Engineer: What is the target, and where does the binder sit?

Analyst: It is peptidoglycan-associated lipoprotein from Betaproteobacteria. The binder, a nanobody, sits against a long loop and nearby helix and strand residues. All structures and binding outcomes here come from a prediction model, and none is measured.

Engineer: The target sequence is: MNMKFLLVAGLVAALVGCSSKTKTNADIEQRDLFDQSNRGSFEQTAESIDGVEAPSEEELRTQQDELKREFEREEQRLLDERVKLDEQNAVTQDEFQRQAEIKRELLQNDSLLSQRSIFYDFDSSVIKVEFQPVIEAHGNFLKKHPSVRIRIEGNCDDRGSREYNLALGQSRAEQLKQAFVLLGARADQIDVASYGAERPLVFGVDDESRSKNRRSDLVYLD

The starting nanobody, numbered sequentially rather than by an antibody scheme, is: QVQLVESGGGSVQPGESLRLSCQASGRIDELWEMAWYRQAPGKQRELVARINYAGSTDYGDSAWGRFTISRDNTRNTVYLQMTSLNVEDTAVYYCNGRGSGFSAYAEGDDYWGRGTQVTVSS

Modelled complex:
Amino acid sequence: MNMKFLLVAGLVAALVGCSSKTKTNADIEQRDLFDQSNRGSFEQTAESIDGVEAPSEEELRTQQDELKREFEREEQRLLDERVKLDEQNAVTQDEFQRQAEIKRELLQNDSLLSQRSIFYDFDSSVIKVEFQPVIEAHGNFLKKHPSVRIRIEGNCDDRGSREYNLALGQSRAEQLKQAFVLLGARADQIDVASYGAERPLVFGVDDESRSKNRRSDLVYLD
Amino acid sequence: QVQLVESGGGSVQPGESLRLSCQASGRIDELWEMAWYRQAPGKQRELVARINYAGSTDYGDSAWGRFTISRDNTRNTVYLQMTSLNVEDTAVYYCNGRGSGFSAYAEGDDYWGRGTQVTVSS
């Protein structure tokens, strides 16, 4: 999600707020514009004296009627533009509300969505039953919010070759992606990556350290 | 871009102590690991100590028991406290940071300072 994009839409609303200053100037400009239009038309007609007489009273009334219709068309154009701006402002408010809801759900303490790691047994990509509620919470969240993106980062403990661990981490992340897709998330919401053993959470080669490193991390993307 | 600036190097006598500092700036929320490496003349660069975002530490064989790495997240600074220095510790010490995107599949962000000289001589 790009917060700058929402701020740009909010800037459009701010420009509507600035209209109070332009409203005063617009009132003055409208009167000046009307005076200039009448003066310019009269001057141009008067300056076209080479074989053309000054306009009759009927011709002046016709010119005034046309200026009136032009003014009415411009009024309608401005009204239409205001309606479009109001509709855009309403859409911006809805998107802001949706983004605020997404943020609130992701930042809830003590929720299943606050759990961002899935842990594995040695040499396994099998998702353990104890993580099923966490997976369901994230999968349902992704389904509920199709615009939300996540990256699953697979990790391993220190045992095995670099290449083997990269493949194992990839398998862990891909199996978790498939679980989210089965829950209704879109595949294009989910990126996968593997760090193998290159990004340990805990440095160390004892059983406790290794158990913490055998994991997939769930990273929500902006 | 992350920028790393080392300080605290200098000349000392055997048995003395030094504390190196590495100040990180820029987009530092992308860093998941910081480390100190050193390179003596004619030798390959070697790991001295590393610390990750969770505070876990690891030490190279030459530093074990004598050096301590620590991190101050409020100042975005990593320290290397070196004690019982000897002549073999003479080297250029480099600060290293590894970004969150670093992996075997992608050239991740791997940041290096310019180094600070430590000289131990009698």

What does Trp32→Tyr in its CDR1 do?

Analyst: It is predicted to strengthen binding. Both rings rest against target Arg199, but tyrosine also hydrogen-bonds to the backbone of target Pro200, which plausibly explains the gain. This mutant becomes the working design.

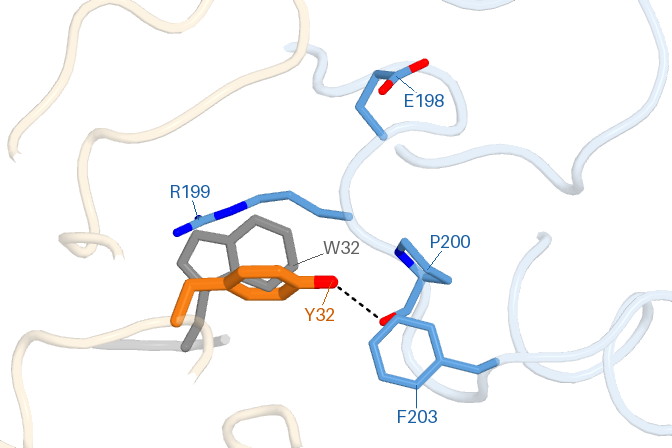
Trp32→Tyr, with the old side chain gray, the new one orange, and target Glu198, Arg199, Pro200 and Phe203 blue. Only one of the repeated predictions is pictured each time, with dashes for its possible hydrogen bonds; the text goes by what most predictions agree on, which may be fewer bonds.

Engineer: And Tyr53→Phe in CDR2?

Analyst: Predicted affinity is about the same. Removing the hydroxyl costs a hydrogen bond to target Arg215, while the phenyl ring settles against target Leu201. The nonpolar contact may offset the polar one lost. Tyr53 stays.

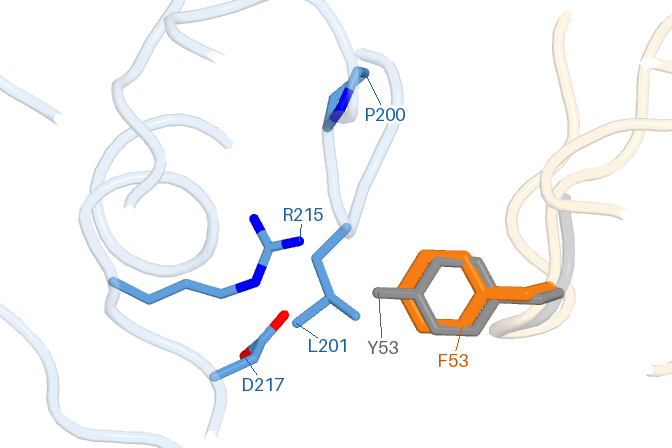
Tyr53→Phe beside target Pro200, Leu201, Arg215 and Asp217.

Engineer: How does Ser56→Val, also in CDR2, fare?

Analyst: The calculation strongly disfavors it. Serine lies against target Phe203 and hydrogen-bonds to its backbone, whereas the mutant cannot be placed reliably. Valine has no hydroxyl, so losing that bond is a possible cause.

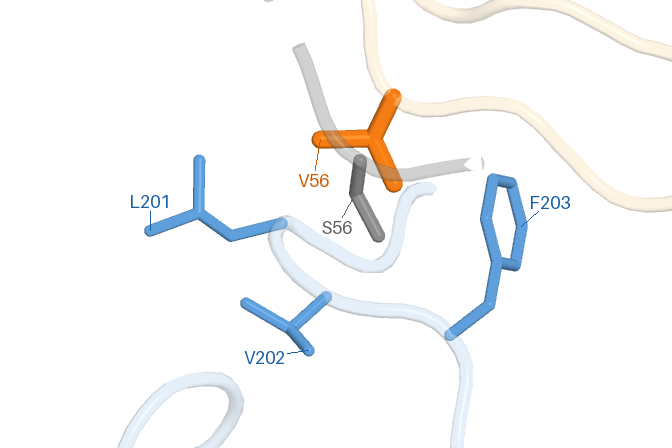
Ser56→Val beside target Leu201, Val202 and Phe203.

Engineer: What about an aromatic ring there, Ser56→Phe?

Analyst: It is predicted to bind far more weakly than the working design. A ring could in principle stack with target Phe203, but no dependable complex emerges. Extra nonpolar surface seems a poor substitute for a small polar group.

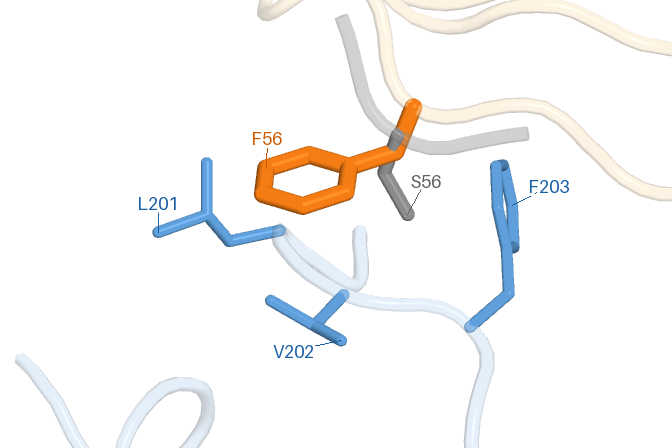
Ser56→Phe beside target Leu201, Val202 and Phe203.

Engineer: And Ser56→Tyr?

Analyst: By the model, it is much less likely to bind, and its placement is uncertain. Tyrosine has a hydroxyl, but probably holds it too far out to reproduce serine's bond.

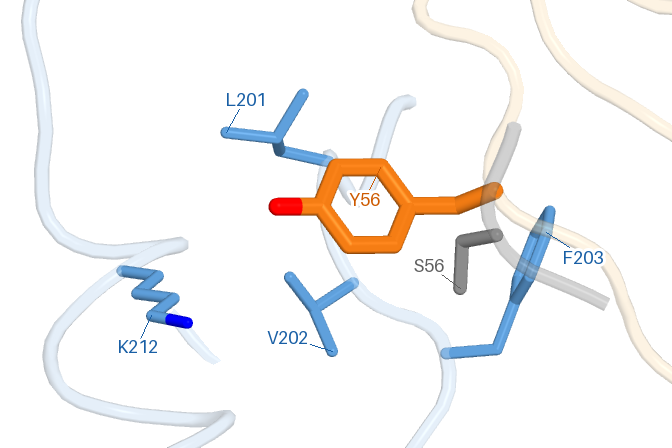
Ser56→Tyr with target Leu201, Val202, Phe203 and Lys212.

Engineer: What happens with Ser56→Gly?

Analyst: Predicted affinity is far lower, again without a trustworthy pose. Glycine cannot crowd anything, so bulk alone does not explain this position. All these replacements remove serine's short-reaching hydroxyl, and glycine may also loosen the loop.

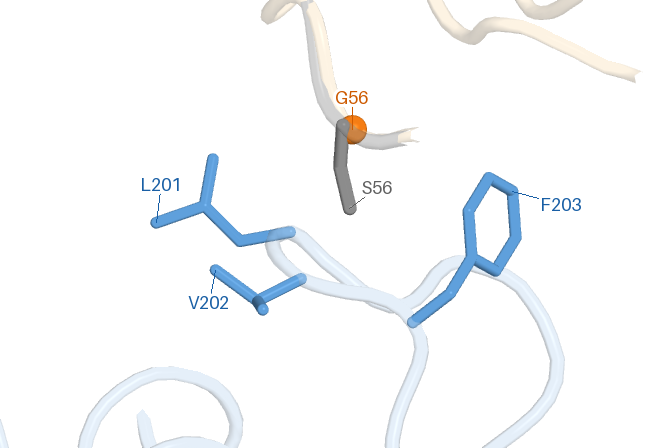
Ser56→Gly laid onto the earlier pose, with target Leu201, Val202 and Phe203.

Engineer: What does Asn52→His in CDR2 do?

Analyst: It is predicted to weaken binding greatly. Asparagine hydrogen-bonds to the backbone of target Pro200 and Leu201 and touches Phe203. The mutant has no convincing pose, so I can only infer that a larger ring cannot match the amide's bonding geometry. Asn52 stays.

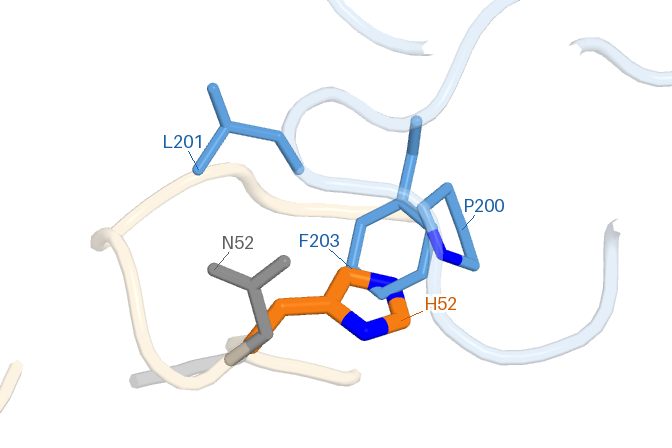
Asn52→His laid onto the earlier pose, with target Pro200, Leu201 and Phe203.

Engineer: In CDR3, what about Tyr105→Gly?

Analyst: The calculation shows little preference either way. Tyrosine leans on target Leu166, while glycine only grazes target Arg162 and Glu198. Binder Tyr53 gains a contact with target Leu201, which may compensate. The ring appears dispensable, but the replacement is not carried forward.

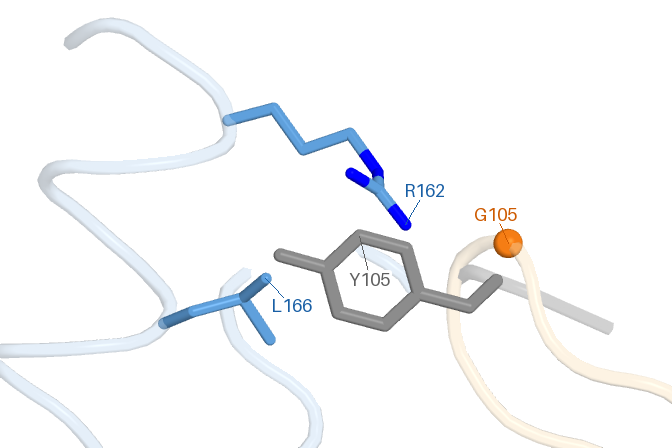
Tyr105→Gly beside target Arg162 and Leu166.

Engineer: How does Ser56→His compare with the working design?

Analyst: It is predicted to bind more weakly. Histidine touches target Val202 and Phe203 but lacks serine's backbone bond. The nanobody shifts, bringing its Tyr53 against target Leu201 and its Ala104 against target Arg162. Those contacts may explain why the loss is milder than with the other replacements here. Serine stays.

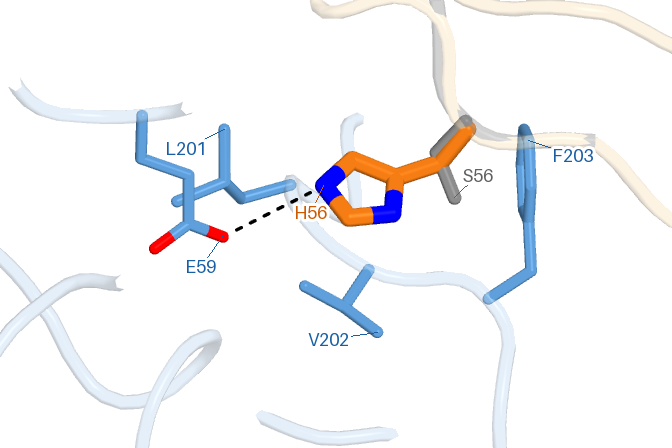
Ser56→His, with the old binder laid onto the new pose, near target Glu59, Leu201, Val202 and Phe203.

Engineer: And Arg50→Met, at the start of CDR2?

Analyst: That mutant is far less likely to bind, by the model. Arginine lies against target Phe203, and with methionine no reliable arrangement appears. A cation–pi attraction, which neutral methionine cannot supply, may matter here. Arg50 stays.

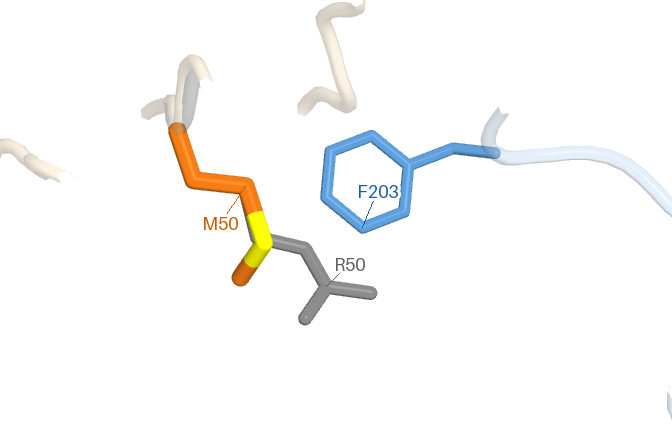
Arg50→Met laid onto the earlier pose, with target Phe203.

Engineer: What does Arg98→Tyr in CDR3 do?

Analyst: Predicted affinity is higher. Arginine has no consistent partner on the target, whereas tyrosine hydrogen-bonds to target Arg162 and Glu198. A neutral hydroxyl can both accept and donate, which suits that oppositely charged pair. The pose also moves: binder Glu30 meets target Arg199 in a salt bridge, and binder Tyr32 reaches target Tyr195. The benefit may be spread over these contacts. Tyr98 joins Tyr32 in the working design.

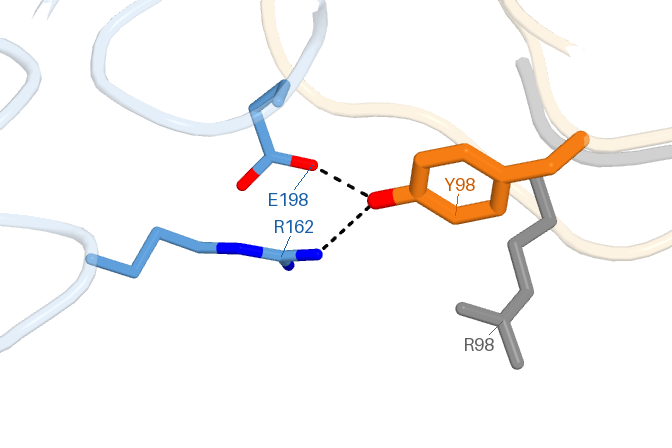
Arg98→Tyr, with the old binder laid onto the new pose, near target Arg162 and Glu198.

Engineer: On that background, how does Ser56→Tyr fare?

Analyst: It is again strongly disfavored by the calculation, with no credible pose, so serine stays. In this working design serine touches target Val202 and Phe203 without the backbone bond. That bond is therefore probably not the whole explanation, and serine's size and fit may count too.

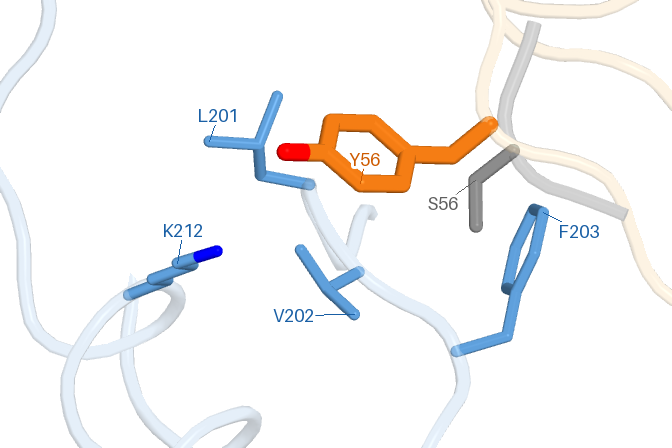
Ser56→Tyr near target Leu201, Val202, Phe203 and Lys212.

Engineer: What about Glu107→Ile in CDR3?

Analyst: It is predicted to bind more tightly. Both side chains rest on target Arg162 and Leu166, so the contacts alone do not explain it. Isoleucine may better suit leucine and the hydrocarbon part of arginine, without the cost of partly burying a charge. Ile107 enters the working design.

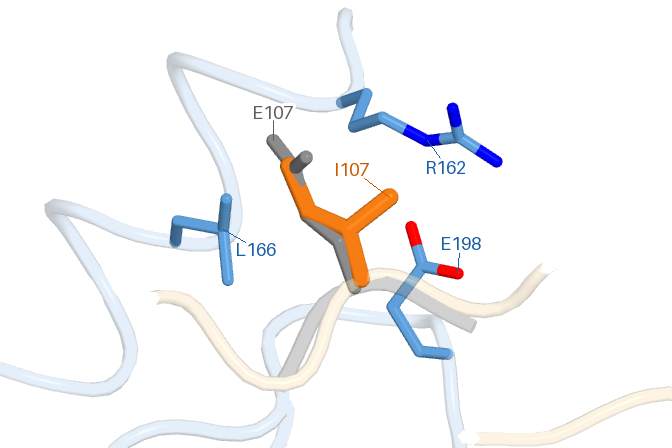
Glu107→Ile beside target Arg162, Leu166 and Glu198.

Engineer: And Tyr98→Ile?

Analyst: Predicted affinity is much lower. Isoleucine cannot make tyrosine's hydrogen bonds to target Arg162 and Glu198, and only brushes target Arg199. As the nanobody shifts, its Glu30 loses the packing and salt bridge with Arg199, and its Tyr32 leaves target Tyr195. Tyr32 regains the bond to the target's Pro200 backbone, and binder Tyr53 and Ala54 meet target Leu201, but these apparently fall short. Tyr98 stays.

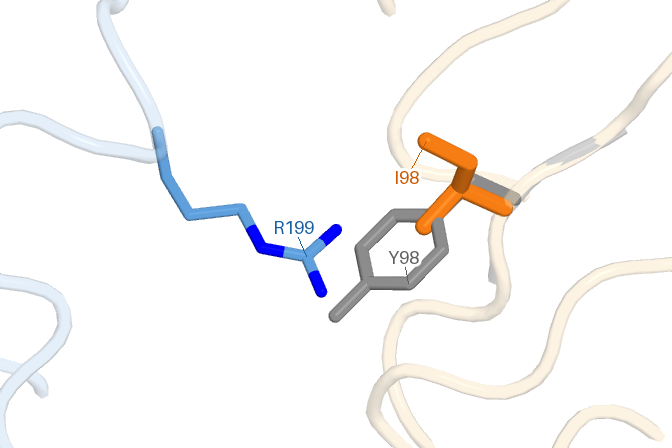
Tyr98→Ile, with the old binder laid onto the new pose, near target Arg199.

Engineer: What does Tyr53→His do?

Analyst: It is predicted to weaken binding sharply. Tyr53 now lies against target Arg199 and hydrogen-bonds to it and to Arg215, while the mutant cannot be positioned with confidence. Phenylalanine is tolerated in the earlier background, so histidine's smaller, more polar ring may matter as well as the missing hydroxyl. Tyr53 stays.

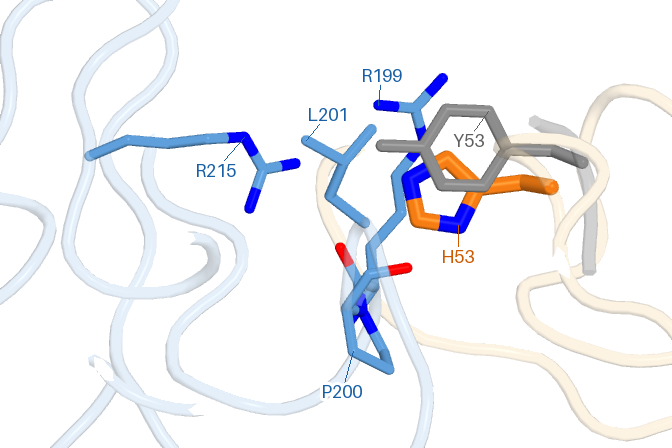
Tyr53→His laid onto the earlier pose, with target Arg199, Pro200, Leu201 and Arg215.

Engineer: Which design is best overall?

Analyst: The one carrying Trp32→Tyr, Arg98→Tyr and Glu107→Ile. The calculation favors it greatly over the start, although confidence in its interface is only moderate. Its sequence is: QVQLVESGGGSVQPGESLRLSCQASGRIDELYEMAWYRQAPGKQRELVARINYAGSTDYGDSAWGRFTISRDNTRNTVYLQMTSLNVEDTAVYYCNGYGSGFSAYAIGDDYWGRGTQVTVSS

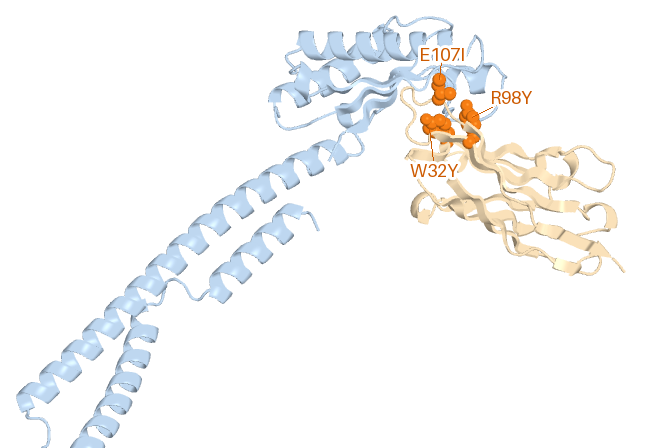
The final complex, with the target pale blue, the binder pale orange, and side chains that differ from the start as orange spheres.

Engineer: So what does this target want from a binder?

Analyst: The predictions favor a closely fitted CDR2 around the target loop from Pro200 to Phe203. Binder Asn52 and Ser56 offer compact polar groups to its backbone, while binder Arg50, Asp58 and CDR1's Glu33 surround Phe203.

They also favor binder tyrosines among the target's charged residues: Tyr32 against Tyr195, Glu198 and Arg199, Tyr53 bonding to Arg199 and Arg215, and Tyr98 bridging Arg162 and Glu198. Binder Glu30 supplies a countercharge for target Arg199, and nonpolar isoleucine at binder position 107 suits the target helix at Arg162 and Leu166.

In the binder, they disfavor making Ser56 either larger or smaller, histidine at 52 or 53, methionine at 50, and trading the hydrogen-bonding ring at 98 for isoleucine.